# Substitutions in an antibody against ThiS

The starting design is an antibody Fv that sits against the strands and glycine-rich tail of ThiS, a sulfur carrier protein from Veillonella.

Target: MVRLLVNGNSVEIAEPISLAHWLESKGYGIKTVAVELDGTIVGPEAYEAIILSDGMQIEVVSFVGGG

Starting design: VH: EVQLVQSGAEVKKPGESLKISCKGSGYTSRRLLIGWVRQMPGKGLEWMGLILPYFGFIEYSPSFQGQVTISADKSITTAYLQWSSLKASDTAMYYCARMLLVLGDRLESWGQGTLVTVSS VL: DIVMTQTPLSSPVTLGQPASISCRSSQSLLWGDEYNLLSWLQQRPGQPPRLLIYEASNRASGVPDRFSGSGAGTDFTLKISRVEAEDVGVYYCMQYYEPPYTFGGGTKVEIK

Co-folded model of the target and the binder:
């Protein structure tokens, strides 16, 4: 079980997954979001390599609705 | 509420460069999205592109890719639209706007517009 | 790109009578099975655009209740229940579902 803070809200996921996978599961298009992870802006080239773990803080902004 | 104040009207000749500005507040917000919109004389609205100043992310409409440069300077809370070489067809009103984000800030406000006239 | 088709092009209206403006999108603007990402803008003569309606049906702050938005998916309507002189201008629908954001061609509302 992984507990995250996403845009200030507590979110739980069943197991660690990549940031890329998580964004896709929420319907975000990875070309159309901006992400800050634990205070660091991260680009799409890093999304696959970053594994979401307990206590991470994510600020995600999408400027598209669809995925 | 974000108030957007644009630079004054410009009269230019073809081939000249130009940088117009859009000054506001909240440029340090993760949720601030500034868009640029063109309105040619007597015509409708055209989306040119956007910037997320906090993230440094910029997206251009395909119609304007390579035609203009969008940028921001967070230290003086200003966004910019820039041409390296103006054409007569660039004559238009240009608006900056704070655009609605999906699941984000519901506020939308527009600058007063900057009239750009390009004639020889 | 999402194409926004707006009708009518011109809507001359007797003062105090209703006006209705249609906007259709080339694809659904429904996000997350919940949000229709469509706004309506008003542009009075010589002024910048102003937000009237967001998420298809929510009035922006300070917008009179004679303005209402409805619709979902690909078909949207802006209604003015009783047109006043200050309502003269051009109205645009705009999709913010995905970049490039796109506008309808505009509807000119004028008093006849």
């Amino acid at each position: 079980m992984v507990r995250l803070l996403v845009n200030g809200n507590s979110v739980e996921i069943a197991e660690p997954i990549s940031l890329a996978h998580w964004l896709e599961s929420k319907g975000y298009g990875i070309k159309t979001v901006a992400v800050e992870l634990d205070g660091t802006i991260v680009g799409p080239e890093a999304y696959e390599a970053i594994i979401l773990s307990d206590g991470m803080q994510i600020e995600v902004v999408s400027f598209v609705g669809g995925g | 509420e974000v108030q957007l104040v644009q630079s004054g009207a410009e009269v230019k000749k073809p081939g000249e460069s130009l940088k117009i500005s859009c000054k506001g507040s909240g440029y340090t917000s993760r949720r601030l999205l500034i868009g640029w919109v063109r309105q040619m004389p007597g015509k409708g609205l055209e989306w040119m592109g956007l910037i997320l100043p906090y993230f440094g992310f910029i997206e251009y409409s395909p119609s304007f890719q390579g035609q203009v440069t969008i940028s921001a300077d967070k230290s003086i809370t200003t966004a910019y639209l820039q041409w390296s070489s103006l054409k007569a067809s660039d004559t238009a009103m240009y608006y900056c706007a704070r655009m609605l984000l999906v699941l984000g800030d519901r506020l939308e406000s527009w600058g007063q517009g900057t009239l750009v006239t390009v004639s020889s | 790109d999402i194409v926004m088709t707006q009708t009518p092009l011109s809507s001359p209206v007797t003062l105090g009578q209703p006006a209705s403006i249609s906007c259709r999108s080339s694809q659904s603007l429904l996000w997350g099975d919940e949000y229709n990402l469509l706004s309506w803008l008003q542009q009075r003569p010589g002024q910048p655009p102003r937000l009237l309606i967001y998420e298809a049906s929510n009035r922006a702050s300070g917008v009179p209740d004679r303005f209402s938005g409805s619709g979902a998916g690909t078909d949207f309507t802006l209604k003015i229940s009783r047109v006043e002189a200050e309502d003269v201008g051009v109205y645009y629908c705009m999709q913010y579902y995905e970049p490039p954001y796109t506008f309808g061609g505009g509807t000119k509302v004028e008093i006849k």

Antibody residues carry H: (heavy) or L: (light), and target residues have no prefix. Numbering is sequential along each chain. The heavy chain covers the strands around Glu36 and Val61, along with nearby Phe63, while the light chain follows the tail through Val64, Gly65 and Gly66. All structures and binding outcomes here are predictions, with no experimental measurements behind them.

## Histidine in place of L:Tyr97

L:Tyr97, in CDR-L3, lies against Gly65 and Gly66 and shares a backbone hydrogen bond with Gly65. What does a smaller ring do?

Result: Predicted binding is about the same. Histidine loses the packing but keeps the hydrogen bond, and the start remains the current lead.

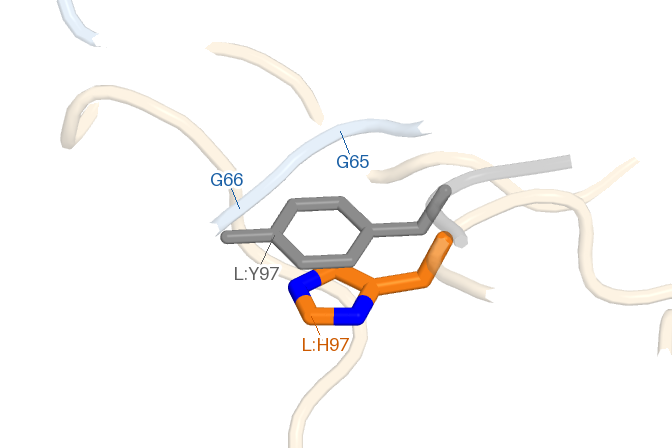
Histidine (orange) in place of L:Tyr97 (gray), with the target's Gly65 and Gly66 in blue. In every panel, a dashed line is a polar contact in that particular model; only those that persist from model to model count as bonds in the text.

## Leucine in place of L:Tyr97

What if the tyrosine beside those glycines gives way to leucine, with no ring at all?

Result: Predicted affinity hardly moves, and the substitution is not kept. Again only the backbone bond survives, suggesting that the main chain matters more here than the side chain.

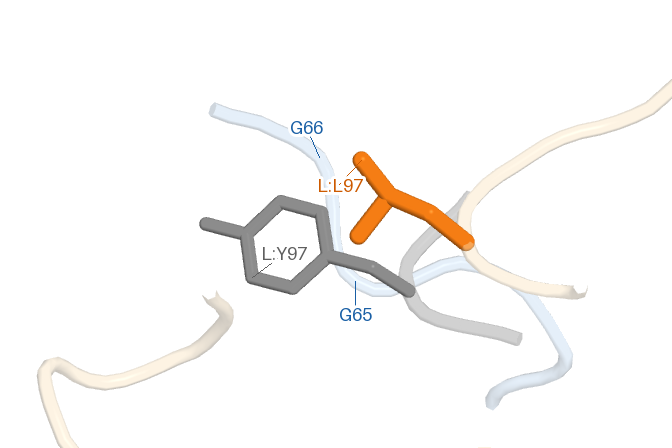
Leucine in place of L:Tyr97, beside Gly65 and Gly66.

## Valine in place of L:Glu98

Neighbouring L:Glu98 only grazes Val64. How does a hydrophobic side chain compare with this acidic one?

Result: The predicted effect is roughly neutral, so the current lead stands. Valine also just brushes Val64, probably too lightly for its chemistry to matter.

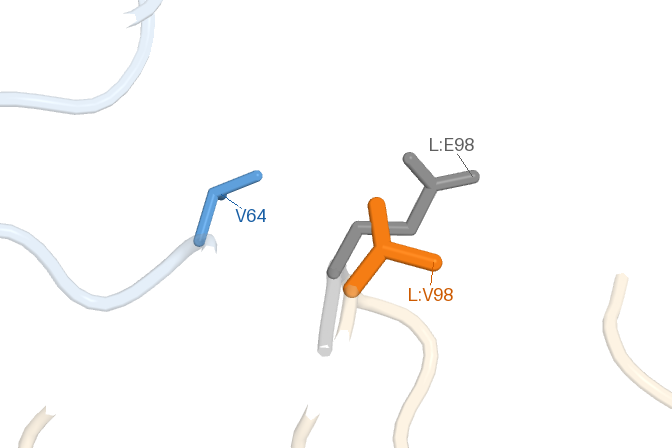
Valine in place of L:Glu98, near Val64.

## Leucine in place of H:Arg30, isoleucine in place of H:Val102

H:Arg30, in CDR-H1, forms a salt bridge with Glu36 and rests against the target's Glu59. H:Val102, in CDR-H3, touches Val64 and Gly65. What happens when both become more hydrophobic?

Result: Predicted binding is weaker, and the pair is dropped. No reliable pose emerges. Losing the salt bridge is a plausible cause, but neither substitution is tested alone.

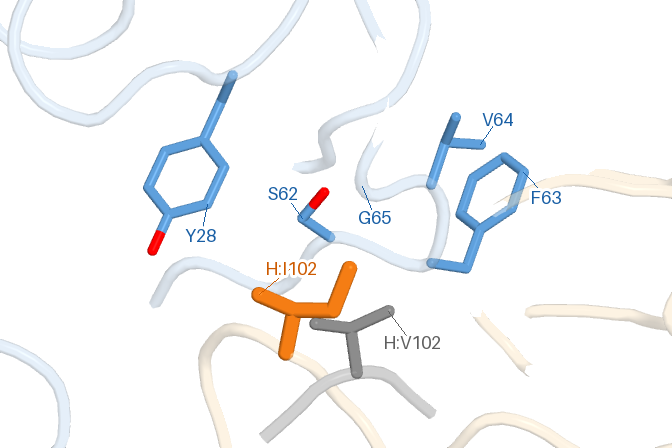
Isoleucine in place of H:Val102, with Tyr28 and Ser62 through Gly65.

## Arginine in place of L:Tyr101

L:Tyr101, in CDR-L3, hydrogen-bonds to the backbone of Phe63. How does a flexible, positively charged side chain fare here?

Result: Predicted affinity rises sharply, and this design becomes the current lead. Arginine keeps the bond. Elsewhere, H:Glu59 and H:Leu101 meet Phe63 as H:Leu52 eases away from it, and L:Trp31 gains a hydrogen bond to the Gly27 backbone. Arginine is a good donor for backbone carbonyls and may help the surrounding loops settle.

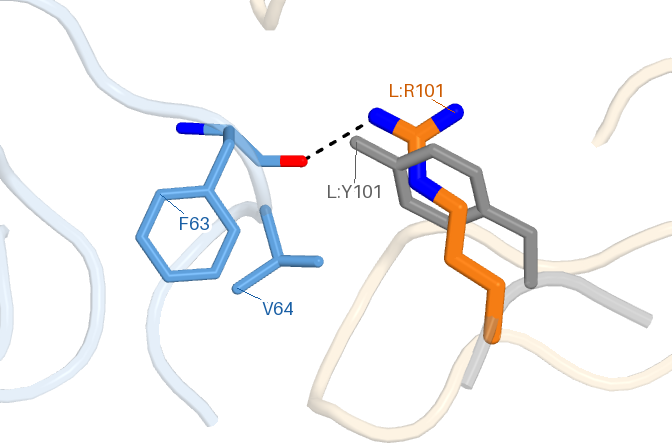
Arginine in place of L:Tyr101, beside Phe63 and Val64.

## Tyrosine in place of H:Leu50

In the current lead, H:Leu50 of CDR-H2 sits against Phe63. What comes of offering that ring an aromatic neighbour?

Result: The substitution is predicted to impair binding severely and is set aside. The complex cannot be modelled with confidence, though tyrosine may simply crowd Phe63.

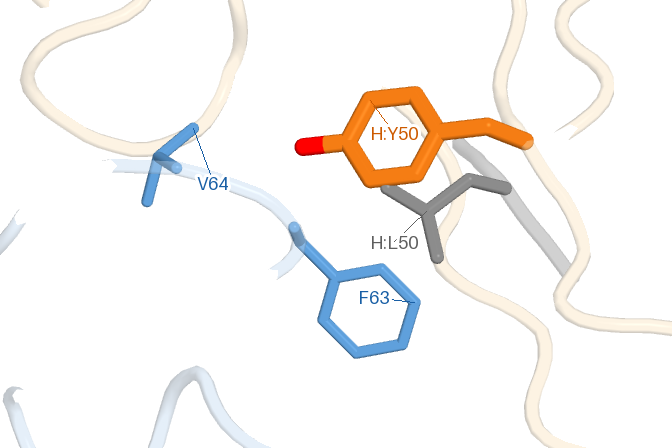
Tyrosine in place of H:Leu50, with Phe63 and Val64.

## Isoleucine in place of H:Phe55

H:Phe55, in CDR-H2, covers a largely hydrophobic patch formed by Ala34, Val35, Glu36, Ile41 and Val61. How does branched isoleucine compare?

Result: Predicted binding is far weaker, so phenylalanine stays. The pose is uncertain; a flat ring probably covers these strands in a way that isoleucine cannot.

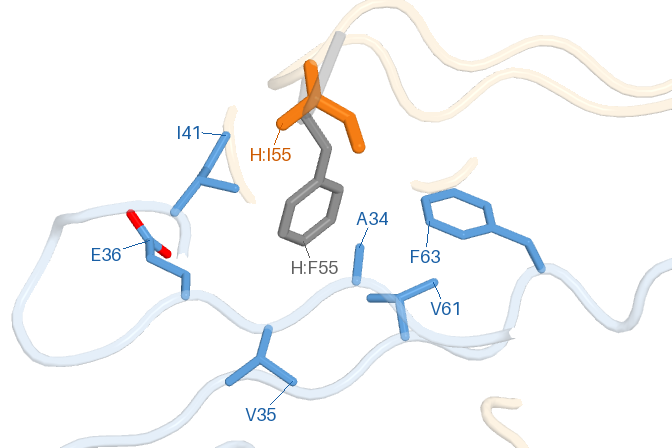
Isoleucine in place of H:Phe55, with Ala34 through Glu36, Ile41, Val61 and Phe63.

## Isoleucine in place of H:Phe57, threonine in place of H:Leu101

H:Phe57 in CDR-H2 touches Phe63, while H:Leu101 in CDR-H3 touches both Val61 and Phe63. What follows from shrinking them together?

Result: The predicted effect is negative, and neither is kept. Isoleucine reaches Ala34 and Phe63, but threonine holds only Val61. H:Arg30 adds packing against Glu36, as does H:Leu52 against Phe63. Reduced hydrophobic cover from threonine could be responsible, although the pairing leaves that open.

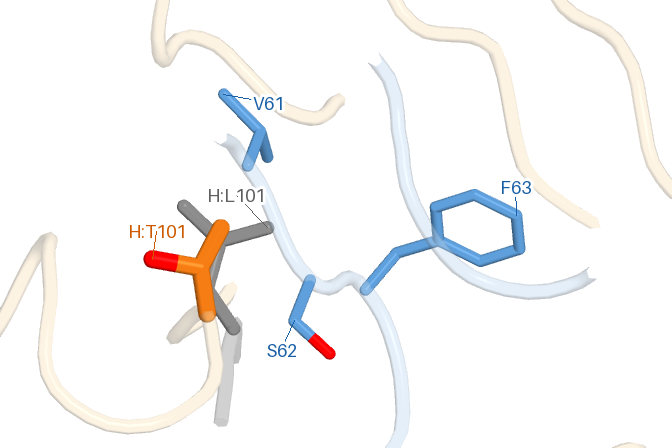
Threonine in place of H:Leu101, beside Val61, Ser62 and Phe63.

## Tryptophan in place of H:Phe55

Back on the patch around Ala34 and Val61, what does a larger aromatic ring do?

Result: Predicted affinity falls, leaving the current lead unchanged. Tryptophan retains phenylalanine's contacts and adds the target's Glu59, so contacts alone do not explain the loss. Its bulk may fit less comfortably.

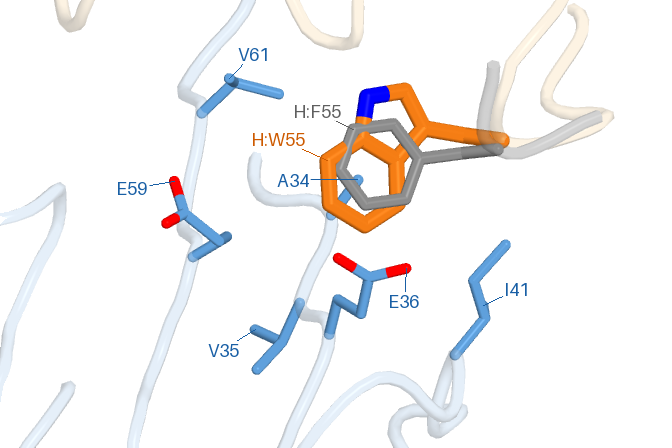
Tryptophan in place of H:Phe55, with Ala34 through Glu36, Ile41, Glu59 and Val61.

## Aspartate in place of H:Tyr54

H:Tyr54, in CDR-H2, leans on Glu36 and hydrogen-bonds to it. How does a short acidic side chain behave there?

Result: The predicted effect is strongly negative, and tyrosine stays. Aspartate scarcely reaches Glu36 or Ile41, and H:Leu101 loses Val61 and Phe63, although H:Arg31 and H:Phe55 gain contacts. The likely costs are the missing hydrogen bond and repulsion from Glu36.

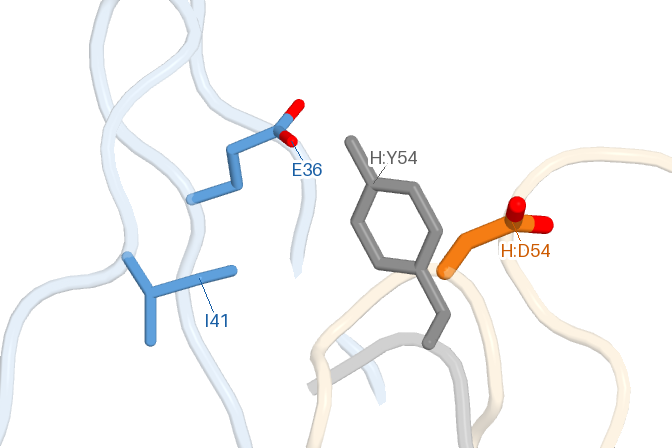
Aspartate in place of H:Tyr54, near Glu36 and Ile41.

## Tyrosine in place of H:Leu52, leucine in place of H:Glu59

Within CDR-H2, H:Leu52 lightly brushes Ala34, Val61 and Phe63, and H:Glu59 rests on Phe63. What if the first grows and the second loses its charge?

Result: Predicted binding is much weaker, and the pair is discarded. Yet tyrosine presses against Ala34 and Val61 and hydrogen-bonds to the Phe63 backbone, while leucine still touches Phe63. Other contacts form too, though L:Tyr97 loses Gly67. These changes offer no clear explanation: a busier interface need not be a better one.

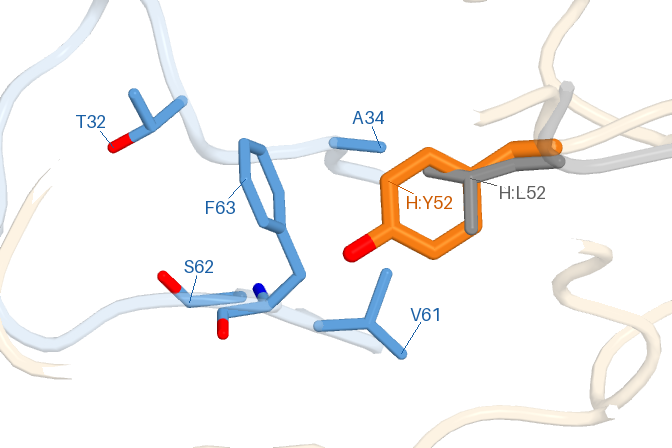
Tyrosine in place of H:Leu52, with Thr32, Ala34 and Val61 through Phe63.

## Methionine in place of H:Phe55

Methionine is hydrophobic and flexible. How does it suit the strand patch under H:Phe55?

Result: Predicted affinity drops steeply, and the current lead stands. The design has no dependable pose. As with isoleucine, the missing flat ring is a reasonable suspect.

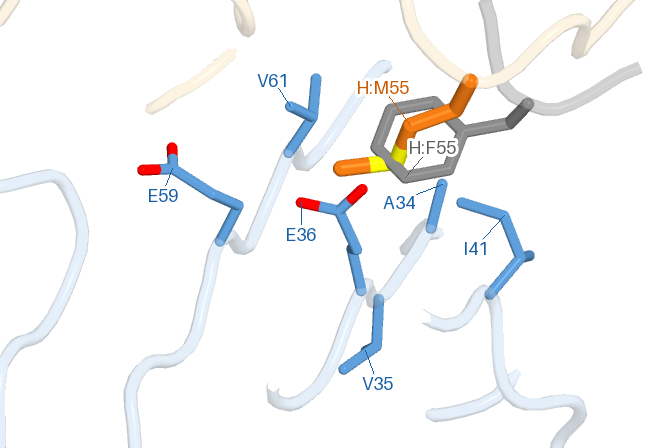
Methionine in place of H:Phe55, with Ala34 through Glu36, Ile41, Glu59 and Val61.

## Valine in place of H:Phe57, asparagine in place of L:Gly32

H:Phe57 touches Phe63, whereas L:Gly32 in CDR-L1 makes no lasting target contact. What comes of trimming one and giving the other a polar side chain?

Result: The pair is predicted to improve binding and joins L:Arg101 in the current lead. Valine still touches Phe63, and asparagine hydrogen-bonds to the backbone of Lys26, in a target helix. H:Leu52 regains Phe63 as H:Leu101 loses it, and H:Arg30 adds packing against Glu36. The new bond may supply an extra anchor, but neither substitution can be credited alone.

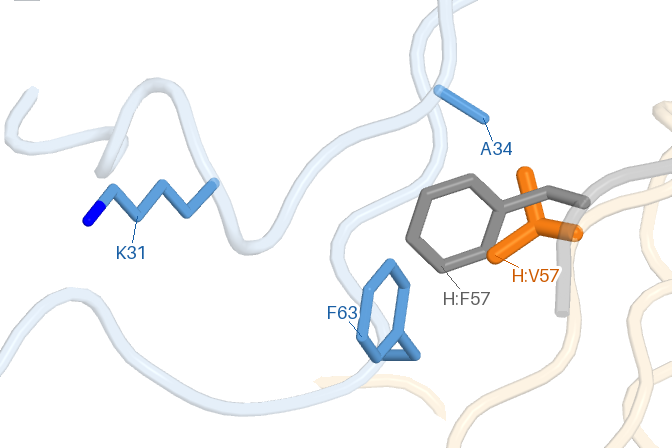
Valine in place of H:Phe57, with Lys31, Ala34 and Phe63.

## Isoleucine in place of L:Pro99

L:Pro99, in CDR-L3, now lies against Thr32 and Val64. What happens when its rigid ring becomes a branched side chain?

Result: Predicted binding is stronger, making this design the current lead. Isoleucine keeps Val64 and trades Thr32 for Phe63, while L:Tyr97 picks up packing with Gly66. It probably gives the hydrophobic start of the tail better cover.

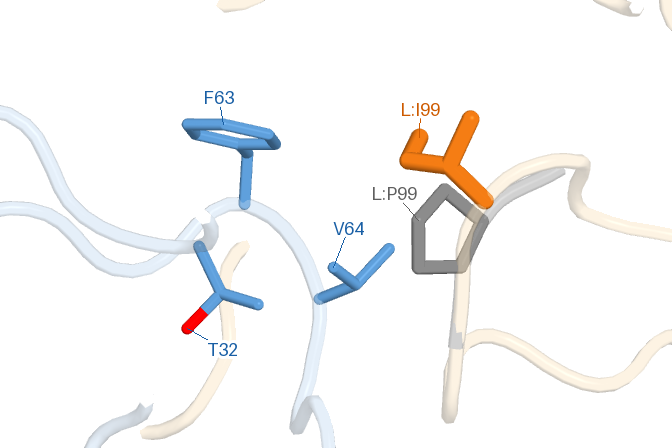
Isoleucine in place of L:Pro99, with Thr32, Phe63 and Val64.

## Leucine in place of H:Arg31, proline in place of H:Leu100

H:Arg31 in CDR-H1 only skims Asn7 and Val60, and H:Leu100 in CDR-H3 has no consistent target contact. What does changing them do?

Result: Predicted affinity falls sharply, so neither carries forward. The new leucine reaches Val61, and H:Leu103 gains Tyr28 and Ser62. However, L:Trp31 loses its bond to Gly27, L:Tyr96 its bond to Gly65, and L:Ile99 its contact with Phe63. Proline may reshape CDR-H3 and disturb the adjacent light chain, though its role is not isolated.

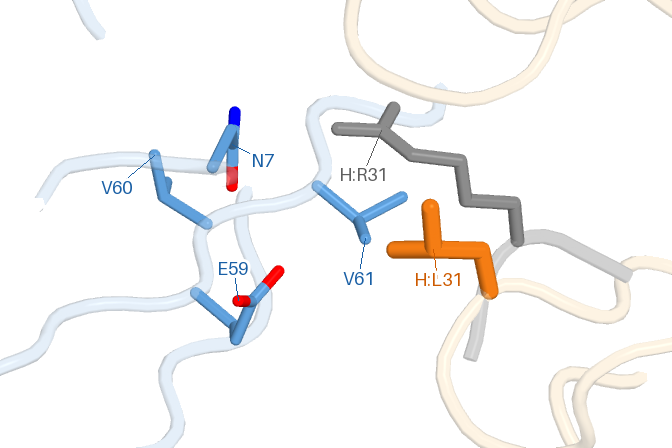
Leucine in place of H:Arg31, with Asn7 and Glu59 through Val61.

## Threonine in place of H:Phe55, lysine in place of H:Val102

H:Phe55 covers the strand patch, while H:Val102 now touches Ser62 and Val64 and shares a backbone hydrogen bond with Ser62. How do polar replacements fare?

Result: Together they are predicted to impair binding greatly, and both are dropped. No trustworthy pose is available. Losing the ring would fit the other H:Phe55 designs, but a charge beside Val64 could also contribute.

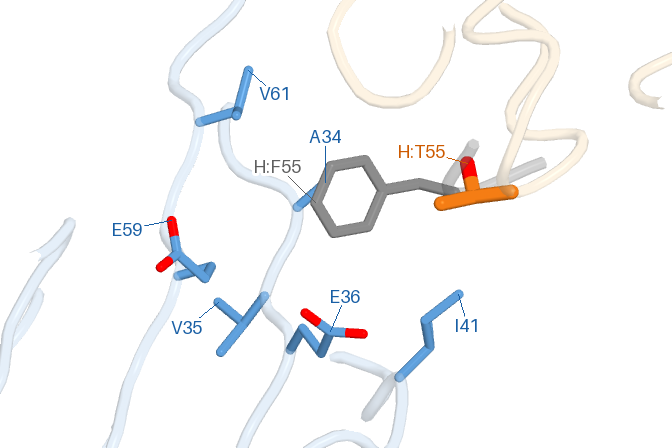
Threonine in place of H:Phe55, laid onto the earlier design's pose, with Ala34 through Glu36, Ile41, Glu59 and Val61.

## Leucine in place of H:Val102, methionine in place of L:Tyr96

H:Val102 touches Val64 and pairs backbone to backbone with Ser62; L:Tyr96 in CDR-L3 pairs likewise with Gly65. What do different hydrophobic side chains do here?

Result: Predicted binding is far weaker, and the current lead stays. Both backbone bonds persist, leucine packs against Val64 and Gly65 but not Ser62, and other heavy-chain contacts appear. The contacts do not account for so large a loss, and either substitution could be responsible.

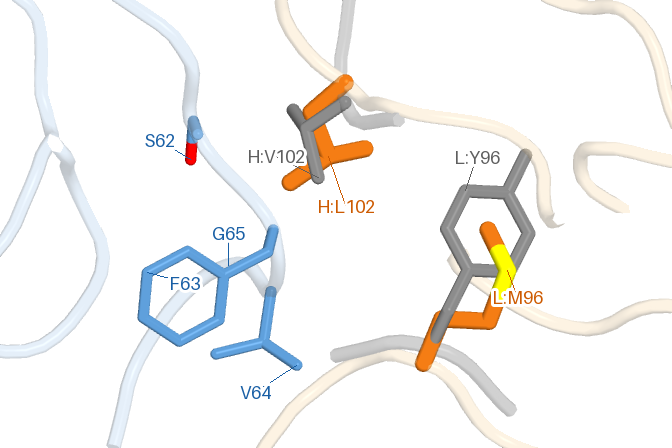
Leucine in place of H:Val102 and methionine in place of L:Tyr96, with Ser62 through Gly65.

## The best design and what ThiS favors

The best design combines arginine in place of L:Tyr101, valine in place of H:Phe57, asparagine in place of L:Gly32 and isoleucine in place of L:Pro99. Its predicted binding is far stronger than the start's, and its interface is modelled with confidence.

Final design: VH: EVQLVQSGAEVKKPGESLKISCKGSGYTSRRLLIGWVRQMPGKGLEWMGLILPYFGVIEYSPSFQGQVTISADKSITTAYLQWSSLKASDTAMYYCARMLLVLGDRLESWGQGTLVTVSS VL: DIVMTQTPLSSPVTLGQPASISCRSSQSLLWNDEYNLLSWLQQRPGQPPRLLIYEASNRASGVPDRFSGSGAGTDFTLKISRVEAEDVGVYYCMQYYEIPRTFGGGTKVEIK

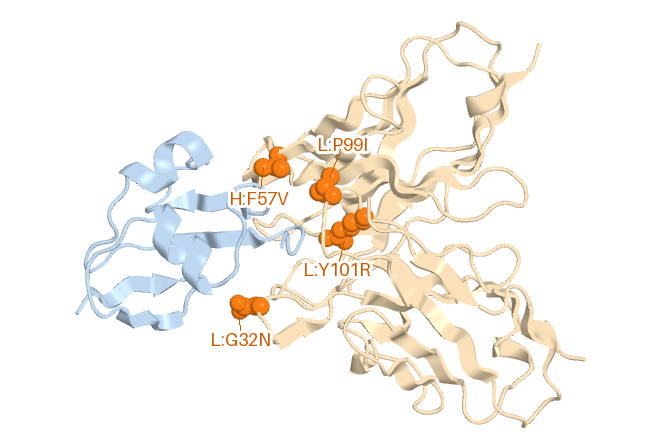
The whole final complex, with ThiS pale blue, the antibody pale orange and side chains that differ from the start as orange spheres.

On the strands, the predictions favor phenylalanine at H:55; tryptophan falls short, and isoleucine and methionine far shorter. Beside Glu36, they favor the hydrogen bond of H:Tyr54 and, less certainly, the salt bridge of H:Arg30.

Around Phe63 and Val64, they favor moderately sized aliphatic side chains, most clearly H:Leu50 and L:Ile99. Support for H:Leu52, H:Val57, H:Leu101 and H:Val102 comes only from paired substitutions.

Along the target's exposed backbone, they favor hydrogen-bond donors, above all L:Arg101 at Phe63 and possibly L:Asn32 at Lys26. L:Trp31, L:Tyr96 and L:Tyr97 hold the glycine tail, with some side-chain freedom at L:97 and L:98.

The predictions argue against an acidic residue facing Glu36, a nonaromatic side chain at H:55 and tyrosine at H:50. More tentatively, they discourage extra bulk at H:52 or H:102 and proline at H:100.